The target is an IS1 family transposase from Methanococcales.

Target sequence: MNWIGEFKKKDSEKEIIPNYAGTHIEVDEMYSFIKTKSNKAWIWVAIDKYTGLIVAHKTGDRSEETLKELLKEIPNKIVNKCIFYTDKWKAYNILPKDRHVVGKKYTRRVERVFLTFRSSYARLVRRSIRYSKSKEIHNIILDLLVYFYNEKIMSNYEK

Starting minibinder: MSEKREFLKKELSRFSPFSPEVKEKIEEAIDSLGESDEEELIAIFAENPKGFILVIAVKMAFPDDPFEELLERIRELVEEQ

All structures described here, and every gain, loss or lack of change, are computed estimates rather than measurements.

## Ser19Lys

What happens with Ser19Lys, in a binder loop where serine hydrogen-bonds to the target's Asp143 through both side chain and backbone?

The variant ranks higher than the starting design and becomes the current lead. Lys19 keeps the backbone bond to Asp143, rests against the target's His57, hydrogen-bonds to that residue's backbone and forms a salt bridge with the target's Glu73. The added reach and positive charge probably outweigh the loss of serine's side-chain bond and some contacts elsewhere.

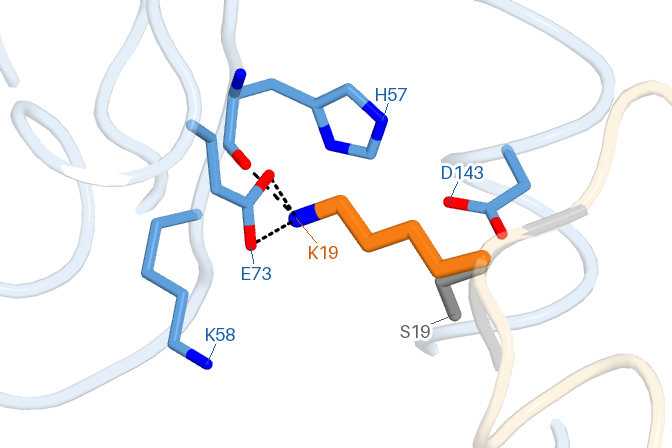
Ser19Lys near His57, Lys58, Glu73 and Asp143, with the old side chain gray, the new one orange and target residues blue. Each close-up shows one of several predicted models, with close polar atoms joined by dashes; the text goes by what most predictions agree on, which may be fewer bonds.

## Pro17Gly

In the same loop, Pro17 lies against the target's Tyr147. How does Pro17Gly fare?

It ranks far lower than the current lead, and the binder can no longer be placed reliably on the target. Glycine removes both the contacting ring and proline's restraint on the backbone, which may leave the loop too loose in this particular sequence.

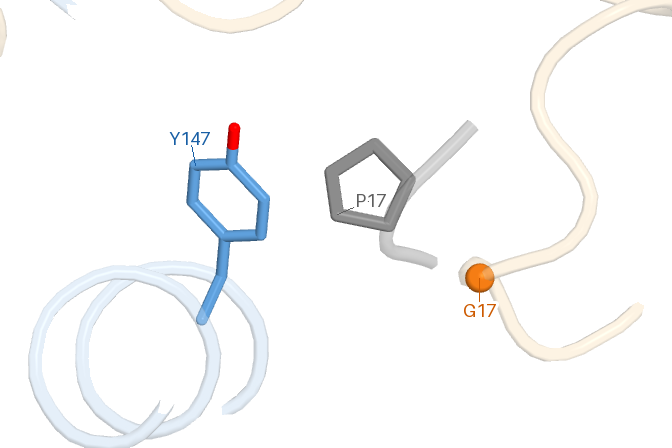
Pro17Gly and the target's Tyr147, with the variant overlaid on the earlier pose.

## Leu77Tyr

Leu77, in the binder's fifth helix, nestles among the target's Ser120, Arg123, Leu124 and Phe148. What does Leu77Tyr do here?

The replacement is expected to hurt. Tyrosine still touches Ser120 and Phe148 and adds a hydrogen bond to Ser120, but it loses Arg123 and Leu124. A compact, branched side chain seems to fit this patch better than a long, flat ring.

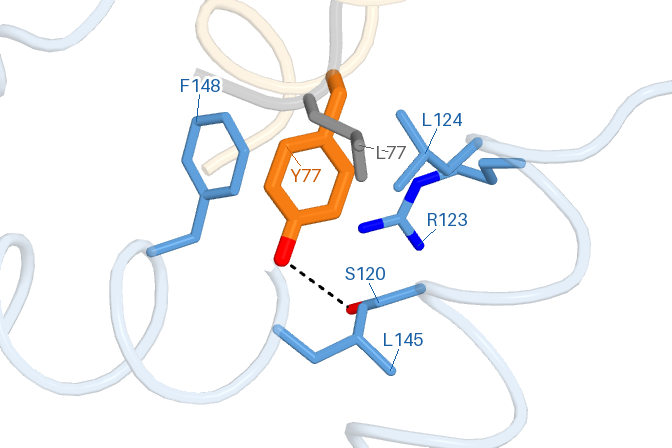
Leu77Tyr among the target's Ser120, Arg123, Leu124, Leu145 and Phe148.

## Leu54Val, Ala57Leu and Phe62Met

What if Leu54Val, Ala57Leu and Phe62Met come together? In the binder's fourth helix, Leu54 touches the target's Trp3, Leu144, Tyr147 and Phe148, while Ala57 touches Leu144. In the following loop, Phe62 meets the target's Leu124, Val125, Ser128 and Tyr131.

The combination ranks far lower and yields no dependable bound structure. All the new side chains are still hydrophobic, so shape is the likely problem, though no single replacement can be blamed.

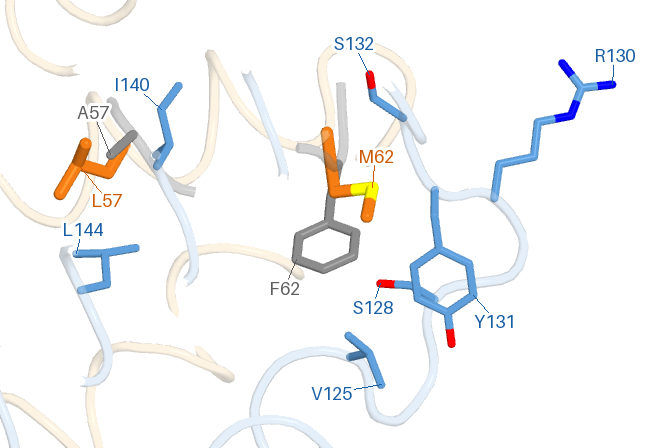
Phe62Met and Ala57Leu, overlaid on the earlier pose, with target residues including Val125, Tyr131, Ile140 and Leu144.

## Phe15Tyr

The binder's loop residue Phe15 leans on the target's Tyr147. What comes of adding a hydroxyl with Phe15Tyr?

This variant ranks lower. Tyr15 makes no lasting contact with the target, and the binder's Leu54 loses the target's Leu144. The hydroxyl may be hard to accommodate where the plain ring sits.

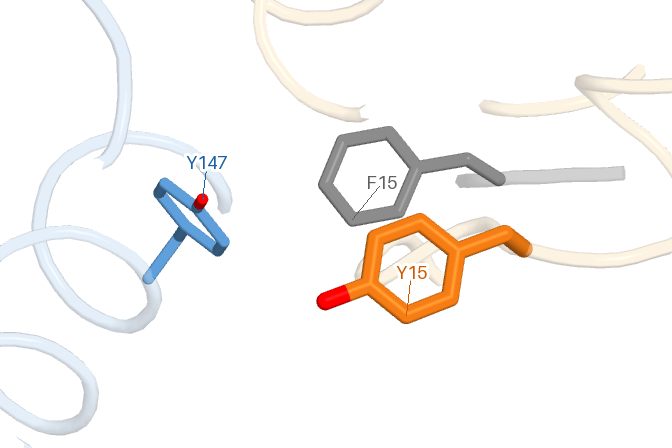
Phe15Tyr beside the target's Tyr147.

## Ile26Met

Ile26, in the binder's second helix, has no consistent contact with the target. What is the effect of Ile26Met?

It is expected to hurt badly. Methionine does not engage the target either, yet the binder shifts: its Phe18 leaves the target's Leu144, and its Lys19 leaves the target's His57. Ile26 may support the interface indirectly, through the binder's own packing.

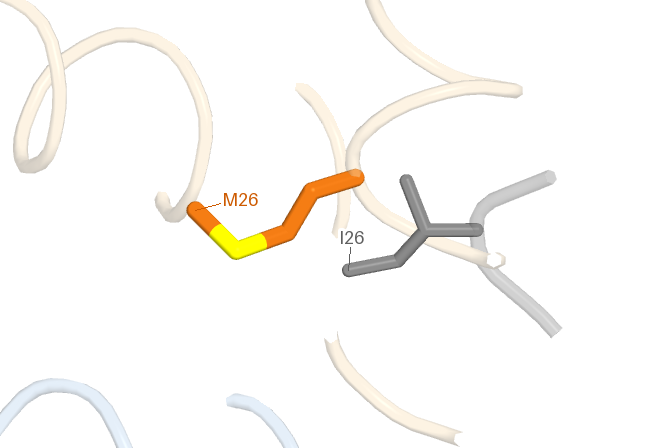
Ile26Met, with no target residue near enough to draw.

## Gln81Asp

The binder ends in Gln81, which touches the target's Phe7 and Lys152. Does a negative charge, through Gln81Asp, make a difference?

The ranking is essentially unchanged, so the current lead keeps glutamine. Asp81 forms a salt bridge with Lys152 but gives up the earlier packing, apparently an even trade.

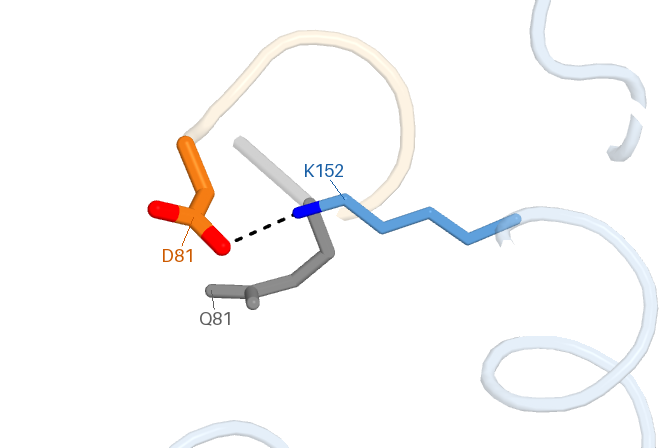
Gln81Asp and the target's Lys152, with the old binder overlaid on the new pose.

## Ala57Arg

How does the binder's fourth helix respond to Ala57Arg, where a small methyl group meets the target's Leu144?

The variant falls far below the current lead in rank, and its placement on the target is uncertain. A long, charged side chain probably finds neither room nor suitable surroundings beside that leucine.

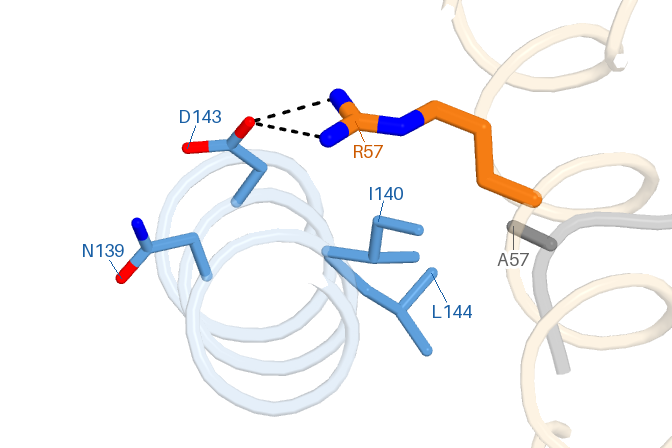
Ala57Arg with the target's Asn139, Ile140, Asp143 and Leu144.

## Asp64Met

Asp64, in a binder loop, only grazes the target's Arg130. What does Asp64Met change?

The design ranks lower. Methionine also just brushes Arg130, while the binder's fourth helix loses contacts with the target's Leu124, Ser132 and Leu144. The direct contacts at position 64 do not explain the drop, though aspartate may offer some longer-range attraction to the arginine.

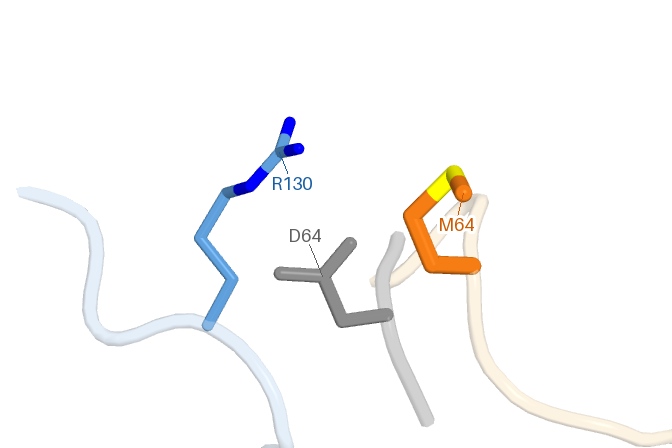
Asp64Met near the target's Arg130.

## Lys19Pro

The binder's Lys19 links to the target's His57, Glu73 and Asp143. Where does Lys19Pro leave the design?

Far lower in the ranking. Pro19 holds on to none of those partners. Proline has neither a charged tip nor a backbone amide hydrogen to donate, which plausibly undoes the side-chain and backbone interactions at once.

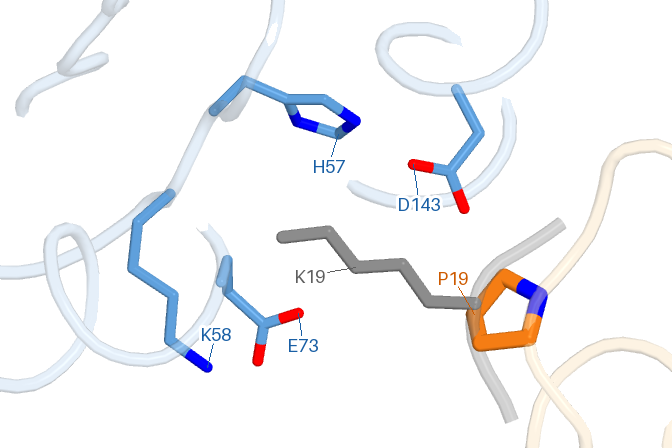
Lys19Pro with the target's His57, Lys58, Glu73 and Asp143.

## Phe15Leu, Glu76Asp and Leu77Arg

What do Phe15Leu, Glu76Asp and Leu77Arg do jointly? The binder's Phe15 touches the target's Tyr147. In its fifth helix, Glu76 forms a salt bridge with the target's Arg126, and Leu77 contacts the target's Ser120, Arg123, Leu124 and Phe148.

Together they are expected to hurt greatly, and no trustworthy arrangement of the complex emerges. Putting arginine on a hydrophobic patch beside Arg123 is one possible cause, but the replacements cannot be judged separately.

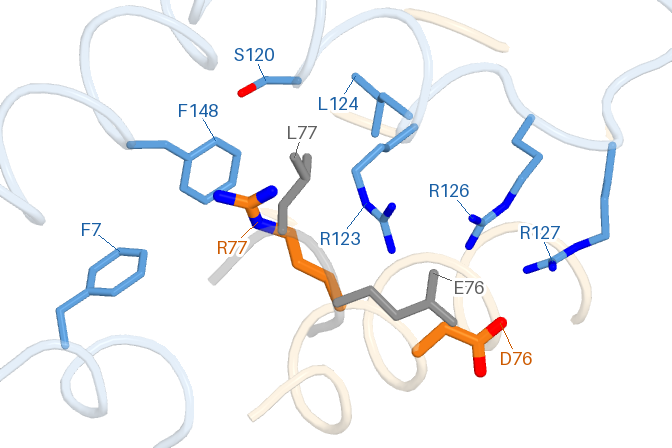
Leu77Arg and Glu76Asp, overlaid on the earlier pose, with target residues including Arg123, Leu124, Arg126 and Phe148.

## Lys19Leu

What about Lys19Leu, which makes the binder's link to the target's His57, Glu73 and Asp143 hydrophobic?

It ranks far lower. Leu19 finds no stable partner and the binder moves, pulling its Pro17 off the target's Tyr147 and its Phe18 off the target's Asp143 and Leu144. Leucine retains a backbone amide hydrogen, so the side chain itself appears to matter: serine and lysine can make polar interactions here that leucine and proline cannot.

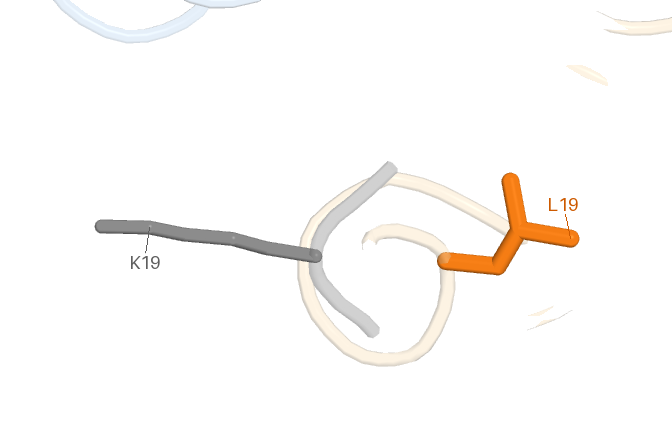
Lys19Leu, with the old binder overlaid on the new pose and no target residue within drawing range.

## Asn48Met

Asn48, in a binder loop, lies against the target's Trp3 and hydrogen-bonds to it. How does Asn48Met compare?

This replacement is expected to hurt considerably, and the binder's position becomes unclear. Methionine cannot reproduce the hydrogen bonding of asparagine's amide, which may matter for the Trp3 contact or for the loop's own shape.

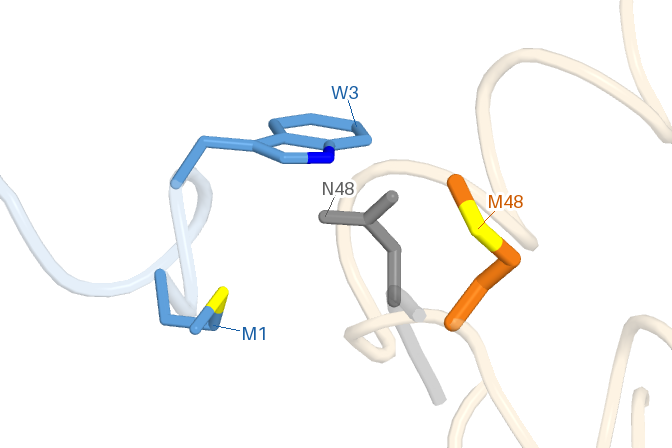
Asn48Met, overlaid on the earlier pose, near the target's Met1 and Trp3.

## Phe62Leu

The binder's Phe62 spreads across the target's Leu124, Val125, Ser128 and Tyr131. What follows from Phe62Leu?

The variant ranks lower. Of those partners, leucine reaches only Tyr131. It probably gives up the ring's broad coverage without offering another kind of interaction in return.

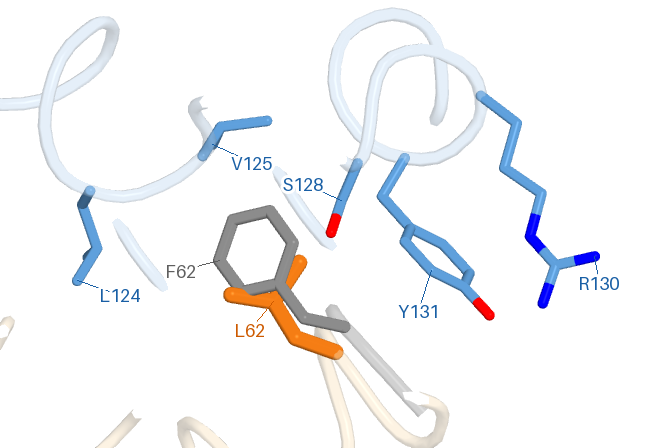
Phe62Leu with the target's Leu124, Val125, Ser128, Arg130 and Tyr131.

## Ala57Glu, Glu76Lys and Glu80Asp

How does the set of Ala57Glu, Glu76Lys and Glu80Asp perform? The binder's Ala57 touches the target's Leu144, while its Glu76 and Glu80 form salt bridges with the target's Arg126 and Arg123, respectively.

It ranks far lower, with no reliable model of the complex. A charge beside Leu144, a reversed charge facing Arg126 and a shorter reach toward Arg123 could each contribute.

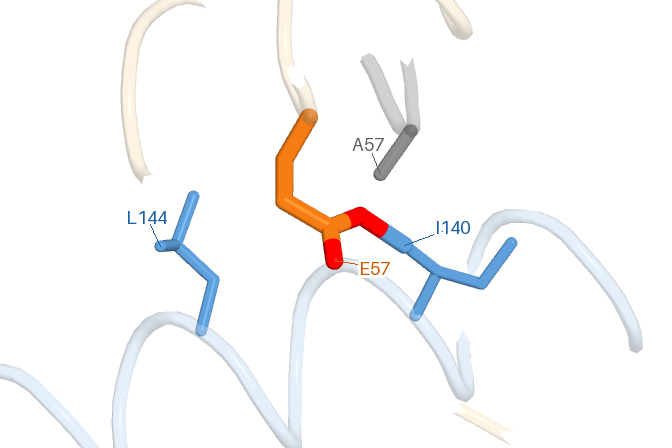
Ala57Glu beside the target's Ile140 and Leu144.

## Arg73Tyr

Arg73, in the binder's fifth helix, hydrogen-bonds to the target's Ser128 and to the backbone of its Leu124 and Arg126. It also sits near the target's like-charged Arg127. How does Arg73Tyr alter that balance?

The replacement is expected to hurt. Tyrosine rests on Leu124 and Arg127, but the hydrogen bonds vanish and the binder shifts. Those bonds seem to be worth more than relief from the charge repulsion.

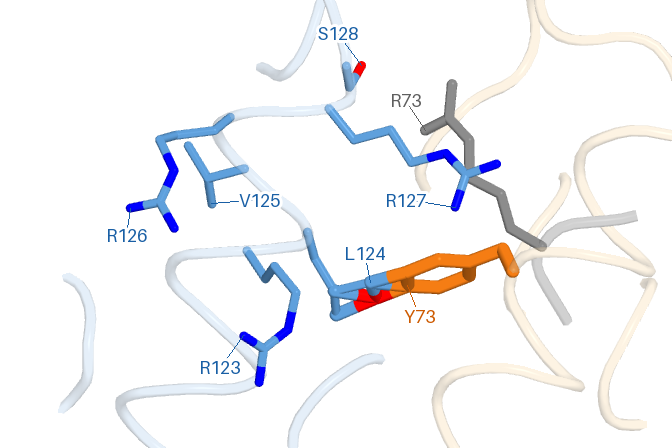
Arg73Tyr alongside the target's stretch from Arg123 to Ser128.

## Pro17Gly, Val22Thr and Phe62Gln

What happens when Pro17Gly, Val22Thr and Phe62Gln are combined? The binder's Pro17 touches the target's Tyr147, and Val22, in its second helix, touches the target's Asn139 and Ile140. Its Phe62 covers the target's Leu124, Val125, Ser128 and Tyr131.

The variant ranks far higher and becomes the current lead, with the binder settling into a new position. Thr22 packs against the target's Ile140 and Leu144 and hydrogen-bonds to its Asp143. Gln62 lies along the target's Arg127, bonding to both its backbone and side chain. Gly17 hardly reaches Tyr147, but the binder's Phe18 now does.

Although Pro17Gly alone ranks far lower, here a freer loop may accommodate the new hydrogen bonds, or its cost may simply be outweighed. The gain can be assigned only to the combination.

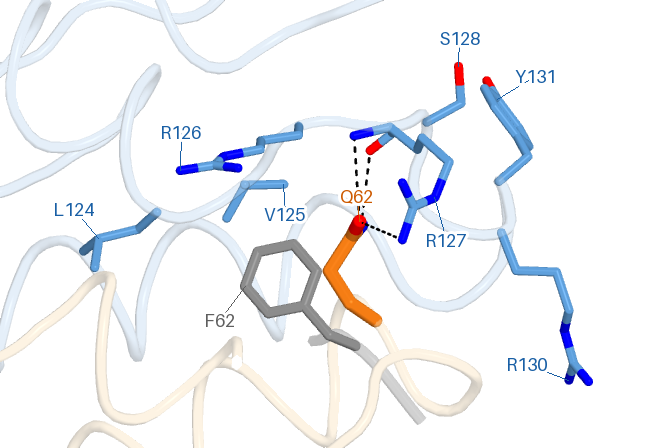
Phe62Gln with target residues including Leu124, Val125, Arg127, Ser128 and Tyr131.

## Phe15Gly, Thr22Ile and Glu76Leu

How do Phe15Gly, Thr22Ile and Glu76Leu affect the current lead? Its Phe15 touches the target's Tyr147, its Thr22 engages the target's Ile140, Asp143 and Leu144, and its Glu76 now pairs with the target's Arg123.

They are expected to hurt severely. The binder shifts, and none of the new residues stays in contact with the target. Removing an aromatic ring, a hydroxyl and a negative charge probably loosens several parts of the interface, though their separate shares are unknown.

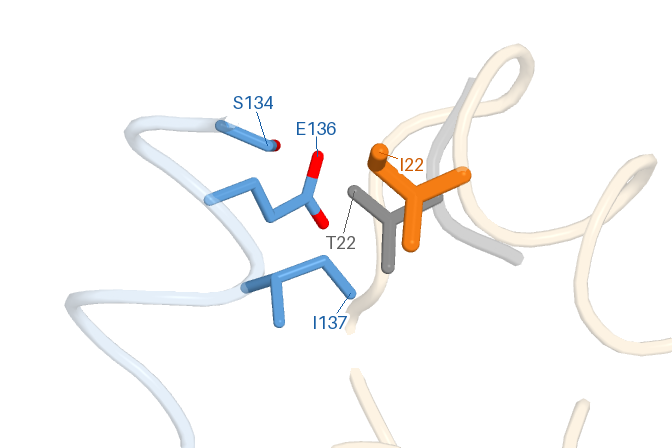
Thr22Ile near the target's Ser134, Glu136 and Ile137, with the old binder overlaid on the new pose.

## What this target wants from a binder

The best design carries Pro17Gly, Ser19Lys, Val22Thr and Phe62Gln. It ranks far higher than the start, and its interface is predicted with confidence.

Its sequence: MSEKREFLKKELSRFSGFKPETKEKIEEAIDSLGESDEEELIAIFAENPKGFILVIAVKMAQPDDPFEELLERIRELVEEQ

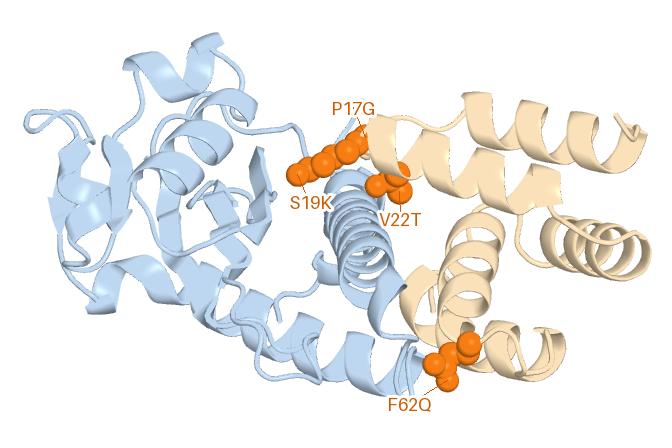
The whole final complex, with the target pale blue, the binder pale orange and side chains that differ from the start as orange spheres.

The predictions favor a hydrophobic center covering the target's Leu124, Leu144, Tyr147 and Phe148. The binder supplies it with phenylalanines at positions 15 and 18 and aliphatic side chains at 53, 54, 58, 74, 77 and 78.

Around that center, they favor polar side chains with specific partners. Lysine at binder position 19 is the only gain traced to a single replacement, and it contacts the target's His57 and Asp143 in the final model. Threonine at 22 and glutamine at 62, favored as a set with glycine at 17, hydrogen-bond to the target's Asp143 and Arg127, respectively. Arginine at 73 holds the target's backbone at Leu124, and glutamate at 76 pairs with the target's Arg123.

The predictions disfavor proline or leucine at binder position 19, a bulky charged residue at 57, leucine at 62, tyrosine at 15, 73 or 77, and glycine at 17 on its own. They also favor keeping the binder's Ile26, Asn48 and Asp64 over methionine, even though these residues lie outside the main contact patch.